# Design review: an antibody Fv against a STAS/SEC14 domain protein

The surface covered by this Fv ran across neighbouring strands of the target and into the loops around them, mixing acidic side chains with aromatic ones. The target was a STAS/SEC14 domain-containing protein from Alteromonadales, possibly a single domain of it.

Target sequence: MFSIHGEWKIEVCGNVVVQWFSGTWNEEAIIAYVKEFRAKTSPLKGSPWAIVSSFEDWEFGVPAIDKHIEEHCQWFKNNGCSKDCHIYTESAAKEMQLERLIPHTDASYERQVFTNAEDASTWLASHGFLIDGLSINRIANQ

Starting design: VH: QVQLVQSGAEVKKPGSSVKVSCKASGGNISYYPMHWVRQAPGQGLEWIGRINLFFDKINYNQKFKGRATITADKSTSTAYMELSSLRSEDTAVYYCARGIRGKGFTLVYWGQGTLVTVSS VL: QIQLTQSPSSLSASVGDRVTITCSASSSVRMAYWYQQKPGKAPKAWIYYTNKLESGVPSRFSGSGSGTDYTLTISSLQPEDFATYYCQQNLDSPYTFGGGTKVEIK

Modelled complex:
């Protein structure tokens, strides 16, 4: 048995769920994260809601997390998530693991990839999901 | 551009406590973990723990569990490490250090170090 | 917890020599990180993600490895490379360092 490796934070801002991932993830991390995510988003069921996920500090996970990610993506798609924003650094174009695990886009769910919070915020606003880029942006400079 | 400035050297008696500060400028301590590392004279580096305020997570080396307390104050951009029940073998230089985006948890920025001497 | 064993603990070599420092982990780690430290100074980040050089690090330095075994290599030792080198893992807490390798010129 291993301790949890990896960090996350989940904030529910009206009908937009903002989350940040950091570090290298093991199976214990994904299990704990999914439990927290579903508990925090349970009150949103019944109306469409959106996700914004920052992968800017995420360093991937062990292969054992892949099944959990796939099952979780099906869960939130089936539980009211209609828009799903993924934010990466420009240098993080090598997330083949993420591409394999992102659910198929259908008529009631759409995923979009961004390299900054302002573009994600603009896209969400065009679909009726209001959140400013500052609420998404973890770091002001570096 | 980030600078970490630590509090000055201290001389302590066995059984007492020390609290070392680390003030960050040029960056927000809320967004990257602050690590504490010590080095006894003539010895290697020893990781003590870290605090990541953004993720509400603090990790300690089990060796220091119960004696080390890591905290931070967002308003002053200052991290603290307190070590209690001091012994002579706690004599060391104590460093704060933090990373930068895109390099994992690589400790790119280091404070100047704080010498803590424990003697009777 | 994951222990890192560096070898050798010290070495002495001539300017121009090829120097190799090894870091062996007690269980598999994903990547290794390397720091250079000169006497009286704080450590400096040197190599990250096993083989990526930190800004300002000369190209004569390289890193390699996977699993449990990692190396730092200096292709042509220079006088300014006198220092102690530490490896680190950050896969599992505590984020341990190796014991260090002191490189002496001559």
């Amino acid at each position: 048995m291993f301790s949890i490796h990896g960090e996350w934070k989940i904030e529910v801002c009206g009908n937009v769920v903002v989350q940040w991932f950091s570090g290298t993830w093991n199976e214990e991390a994904i299990i704990a994260y999914v439990k927290e995510f579903r508990a925090k988003t349970s009150p949103l069921k019944g109306s469409p809601w959106a996700i914004v996920s920052s992968f800017e500090d995420w360093e991937f996970g062990v292969p054992a997390i892949d099944k959990h990610i796939e099952e979780h993506c099906q869960w939130f798609k089936n539980n009211g998530c209609s828009k799903d924003c993924h934010i990466y650094t420009e240098s993080a174009a090598k997330e083949m693991q993420l591409e394999r695990l992102i659910p198929h886009t259908d008529a009631s769910y759409e995923r979009q990839v961004f390299t900054n919070a302002e573009d994600a915020s603009t896209w969400l606003a065009s679909h009726g999901f209001l959140i400013d880029g500052l609420s998404i942006n973890r770091i002001a400079n570096q | 551009q980030v600078q970490l400035v630590q509090s000055g050297a201290e001389v302590k008696k066995p059984g007492s406590s020390v609290k070392v500060s680390c003030k960050a400028s040029g960056g927000n301590i809320s967004y990257y973990p602050m690590h504490w590392v010590r080095q006894a004279p003539g010895q290697g580096l020893e990781w003590i723990g870290r605090i990541n305020l953004f993720f509400d997570k603090i990790n300690y080396n089990q060796k220091f569990k119960g004696r080390a307390t890591i905290t931070a104050d967002k308003s002053t951009s200052t991290a603290y490490m307190e070590l209690s029940s001091l012994r002579s073998e706690d004599t060391a230089v104590y460093y704060c250090a933090r990373g930068i985006r895109g390099k994992g948890f690589t400790l790119v920025y280091w404070g100047q170090g704080t010498l803590v001497t424990v003697s009777s | 917890q994951i222990q890192l064993t560096q070898s050798p603990s010290s070495l002495s070599a001539s300017v121009g020599d090829r120097v190799t420092i090894t870091c062996s982990a007690s269980s598999s780690v994903r990547m290794a990180y390397w720091y250079q430290q000169k006497p009286g100074k704080a450590p400096k980040a040197w190599i990250y993600y096993t083989n990526k050089l930190e800004s300002g690090v000369p190209s004569r330095f390289s890193g390699s490895g996977s699993g449990t075994d990692y190396t730092l290599t200096i292709s042509s030792l220079q006088p300014e490379d006198f220092a102690t080198y530490y490896c680190q893992q950050n896969l599992d807490s505590p984020y341990t360092f190796g014991g260090g390798t002191k490189v002496e010129i001559k």

All structures and effects on binding were computed predictions, not measurements. Numbering is sequential along each chain. Binder residues are marked VH or VL, and unmarked residues belong to the target.

At the start, VH F54 and VH F55 lay against the strands around K9 and W20, beside a salt bridge from VH R50 to E7. VH R101 paired with E56 and D57, while VL D92 hydrogen-bonded to H5.

## The acidic loop and its surroundings

Step 1 made VH G104→P, and the variant was predicted to associate far more readily than the starting design. The glycine had only grazed E59, whereas the proline rested against both D57 and E59. New hydrogen bonds joined VH N52 to E7, VH G102 to D57 and VL N90 to T24, although VH K57 lost its bond to G6. Proline restricts the backbone, so it may have held CDR-H3 in a suitable shape. This became the running best.

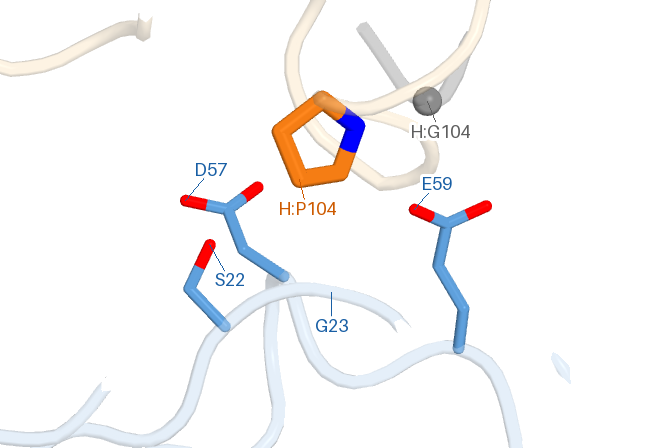
VH G104→P is shown near S22, D57 and E59, with the old side chain gray, the new one orange and target residues blue. These views use one predicted model apiece and draw its polar contacts as dashes; the text follows the consensus of the predictions, so the two can differ.

Step 2 combined VH Y31→F and VH F54→L, and there was reason to expect much weaker binding. The tyrosine had hydrogen-bonded to R138, and the phenylalanine had covered K9, W20 and R138. No reliable pose emerged, so the loss of a hydroxyl could not be separated here from the loss of a ring. Neither change was kept.

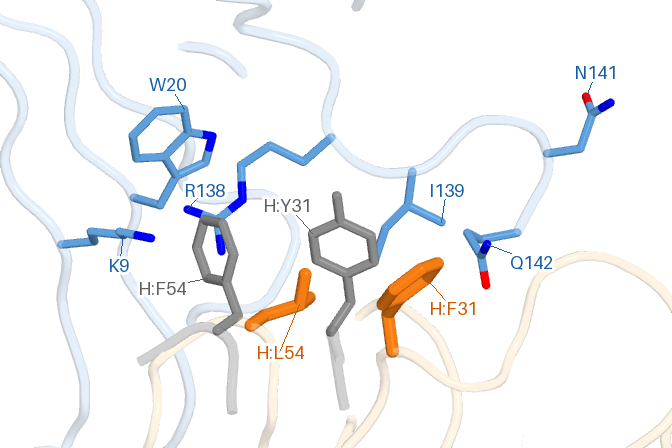
VH Y31→F and VH F54→L are shown with K9, W20, R138 and Q142.

Step 3, VL R30→Y, gave a binder modelled as on par with the running best. Arginine's hydrogen bond to the G61 backbone gave way to ring contacts with F60, V62 and P63, while VL Y49 left F60. Trading a polar bond for nonpolar contact seemed roughly even, and the arginine stayed.

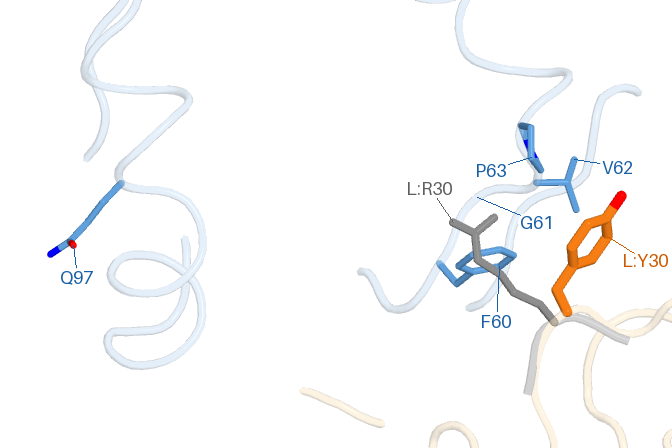
VL R30→Y is shown beside F60, G61, V62 and P63.

Step 4 tried VH Y31→F alone, and predicted binding was essentially unchanged. This CDR-H1 position gave up its bonds to R138 and settled against W20, D57 and Q142. The hydroxyl thus appeared dispensable, which implicated VH F54→L, alone or in combination, in step 2. Leucine may have been a poor substitute for a flat ring against K9 and W20. The running best stood.

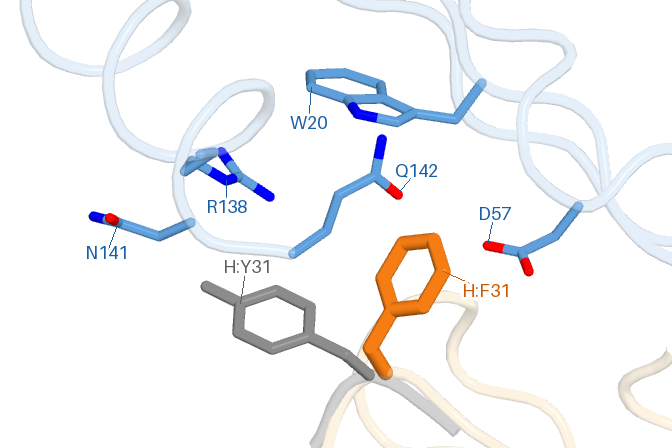
VH Y31→F is shown among W20, D57, R138 and Q142.

Step 5 brought together VH K57→Y, VH R101→M and VL N90→T, and the variant was predicted to associate much less readily. The lysine had touched E7, the arginine had formed a salt bridge with E56, and the asparagine's backbone had bonded to H5 and T24. The variant could not be placed with confidence. Removing positive charges opposite an acidic surface was a plausible cause, but no change was isolated, and all were dropped.

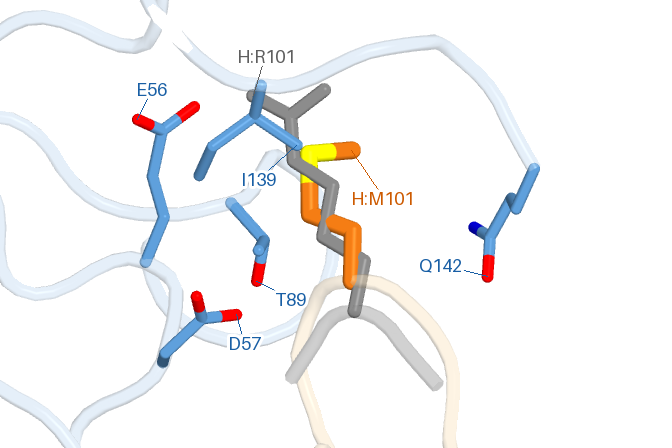
VH R101→M is shown near E56, D57 and I139.

## The N-terminal segment and the VL side

Step 6 paired VH K103→R with VL D92→F, and binding was expected to be stronger. The arginine, like the lysine before it, scarcely reached E59. In CDR-L3, an aspartate that by then only brushed H5 became a ring lying against F2 and V62. CDR-H3 also gained contacts with G6, S22 and E56. Covering nonpolar surface may have helped, but the credit belonged to the pair, and both were carried forward.

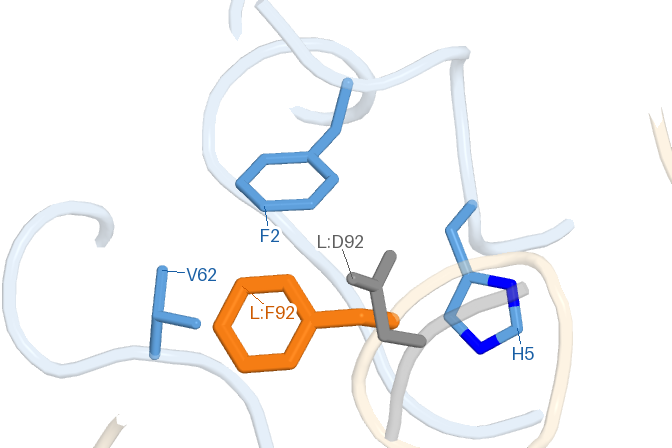
VL D92→F is shown with F2, H5 and V62.

Step 7 repeated VL R30→Y on this new background, and computed affinity was level with the running best. Tyrosine again exchanged the G61 hydrogen bond for contacts with F60, V62 and P63, and VL Y49 again lost F60. The patch seemed to accept either side chain, and the change was not kept.

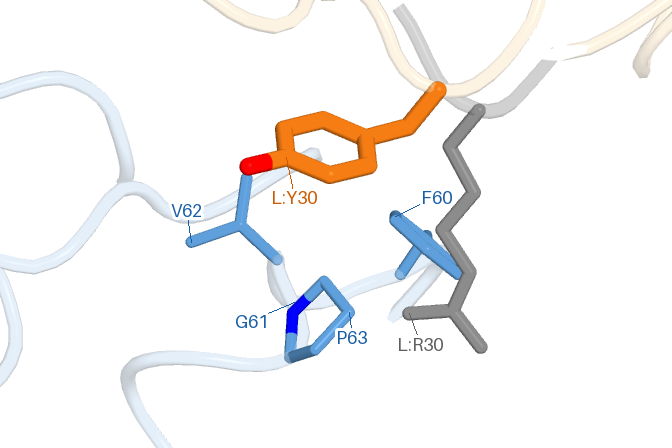
VL R30→Y is shown against F60, G61, V62 and P63.

With VL S93→Y in step 8, predicted binding improved. Both serine and tyrosine touched H5, but the ring presumably offered the histidine a broader face. VL Y95 gained a hydrogen bond to H5 and VL Y49 reached E59, while some contacts with T24 and E56 were lost. The benefit may therefore have been partly indirect. The variant became the running best.

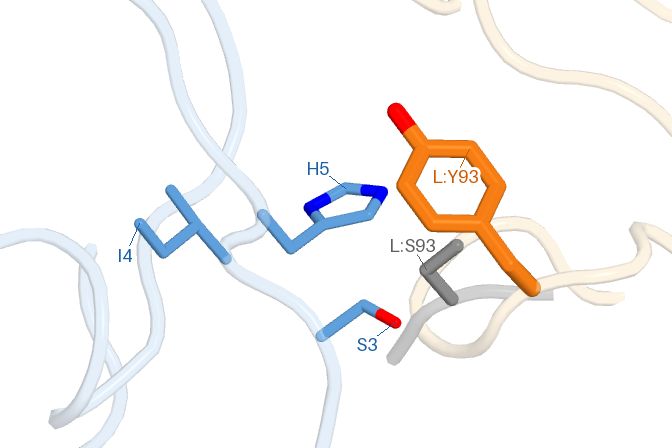
VL S93→Y is shown beside S3, I4 and H5.

## The strand face and the stretch around F60

Step 9 combined VH Y31→F, VH F54→L and VH P104→G, and the variant was modelled as associating far less readily. In the running best, the tyrosine bonded to D57, the phenylalanine covered K9, W20 and R138, and the proline met S22, D57 and E59. No trustworthy complex was obtained. The result was consistent with earlier steps, since the variant repeated step 2 and undid step 1. It was set aside.

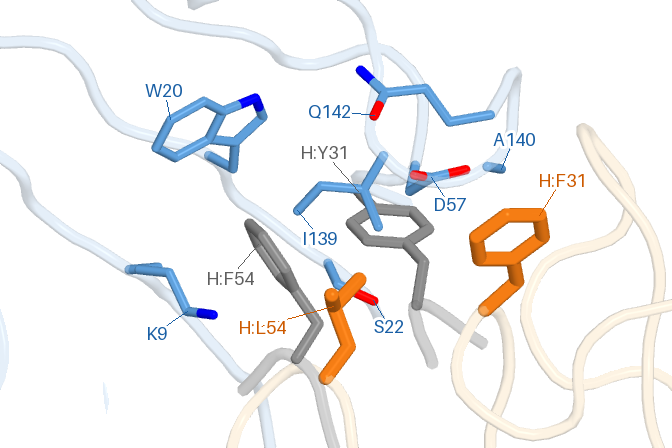
VH Y31→F and VH F54→L are shown with K9, W20, S22 and D57.

Step 10 made VH R103→G, VL R30→K and VL Y33→F, with much weaker binding expected. VH R103 had leaned on E59, VL R30 had touched F60 and bonded to G61, and VL Y33 had skimmed E59 and F60. Without a dependable pose, the contacts could not identify a culprit. All three faced the same stretch of the target, so small losses may have compounded. None was kept.

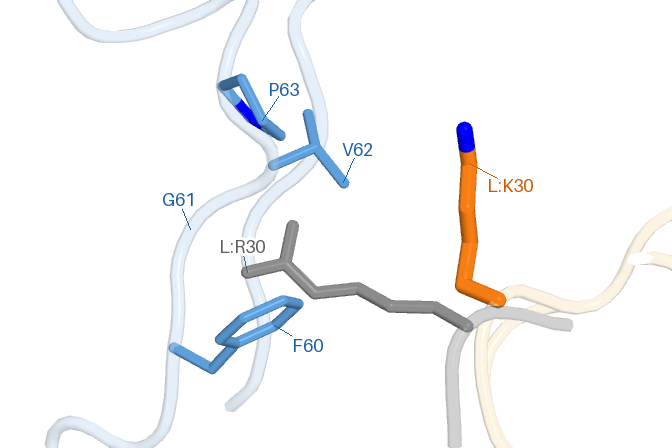
VL R30→K is shown near F60, G61, V62 and P63.

Step 11 introduced VH F55→W, VL R30→I and VL L91→I, giving a binder predicted to be far looser than the running best. Tryptophan retained E7, W8, K9 and S22 and bonded to the W8 backbone, but lost W20. VL I30 touched V62 instead of F60 and G61, and VL I91 met T24 instead of V62. The larger ring may have fitted the strands poorly, though either isoleucine could have contributed. The changes were discarded.

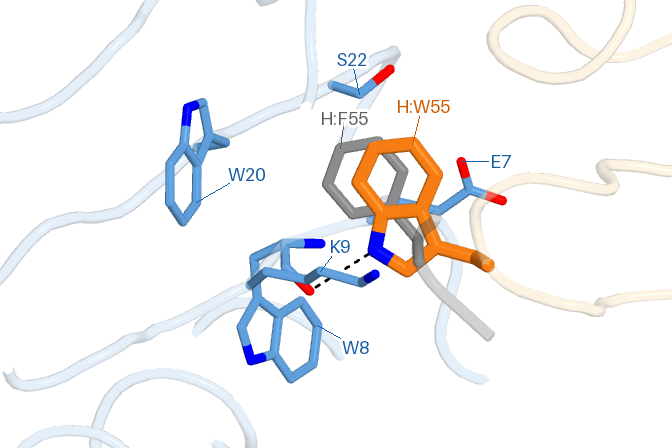
VH F55→W is shown with E7, W8, K9, W20 and S22.

## The centre around E7 and its flanks

For VH F105→Y in step 12, predicted binding stayed about the same. Phenylalanine had contacted H5, G6, E7 and G23. Tyrosine kept H5, G23 and the backbone bond to E59, and formed a hydrogen bond to E7 as VH N52 lost its own. E7 seemed merely to have changed partners, and the running best stood.

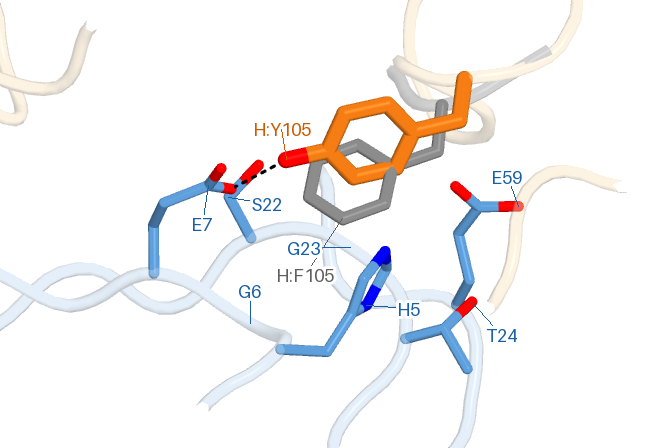
VH F105→Y is shown among H5, E7, G23 and E59.

Step 13 joined VH Y31→F, VL F92→D and VL Y93→F, and the variant was predicted to associate about as readily as the running best. VH F31 touched R138 in place of D57, VL D92 had little of the former contact with F2, and VL F93 stayed on H5. Unless the changes offset one another, neither the hydroxyls nor the ring of VL F92 was essential, a further reason not to credit step 6 to that ring alone. Nothing was carried forward.

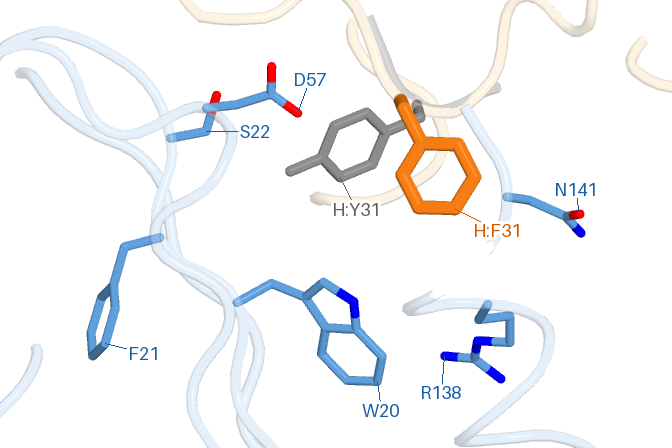
VH Y31→F is shown near W20, D57 and R138.

Step 14 made VH N52→Y, VH F105→N and VL R30→Y, and there was reason to expect stronger binding. VH Y52 gave up the asparagine's hydrogen bond to E7 but lay across E7 and S22, bonding to the latter. VH N105 only grazed H5 and E59, while VL Y30 traded F60 and G61 for V62 and P63. VH K57 gained a salt bridge to E7 and a bond to the G6 backbone. Since VL R30→Y had been neutral alone, moving aromatic bulk from CDR-H3 to CDR-H2 was a plausible explanation, though never isolated. All three changes were kept.

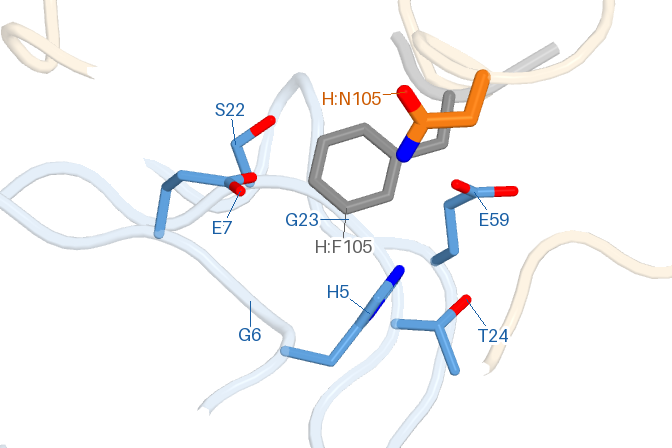
VH F105→N is shown with H5, G6, E7, G23 and E59.

## The interface as a whole

The step 14 variant was the best overall, predicted to bind far better than the start. It carried VH N52→Y, VH K103→R, VH G104→P, VH F105→N, VL R30→Y, VL D92→F and VL S93→Y.

Final design: VH: QVQLVQSGAEVKKPGSSVKVSCKASGGNISYYPMHWVRQAPGQGLEWIGRIYLFFDKINYNQKFKGRATITADKSTSTAYMELSSLRSEDTAVYYCARGIRGRPNTLVYWGQGTLVTVSS VL: QIQLTQSPSSLSASVGDRVTITCSASSSVYMAYWYQQKPGKAPKAWIYYTNKLESGVPSRFSGSGSGTDYTLTISSLQPEDFATYYCQQNLFYPYTFGGGTKVEIK

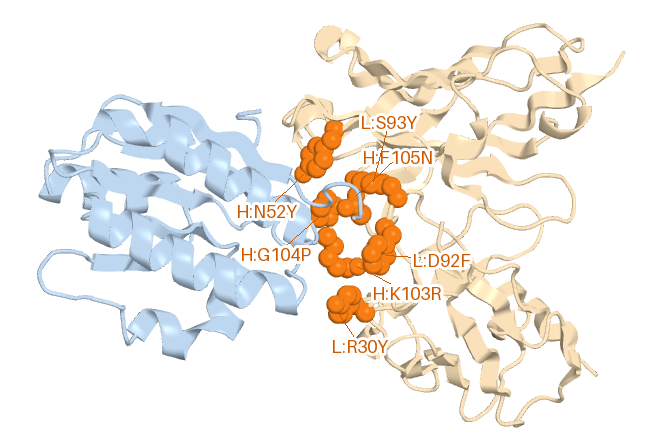
The final complex is shown with the target pale blue, the binder pale orange and side chains that differ from the start as orange spheres.

The predictions most clearly favored proline at VH 104, against the acidic loop, and tyrosine at VL 93, against H5, as each helped on its own. With evidence only from combined changes, they also favored phenylalanines at VH 54 and VH 55 over K9 and W20, and tyrosine at VH 52 together with a smaller polar residue at VH 105. The favored designs kept positive charges at VH 50, VH 57 and VH 101, opposite E7, E56 and D57.

There was more latitude at VH 31, which took tyrosine or phenylalanine, and at VL 30, which took arginine or tyrosine. The predictions argued against combinations that shrank VH F54, enlarged VH F55, removed the charges of VH K57 and VH R101, or put glycine at VH 103 or VH 104.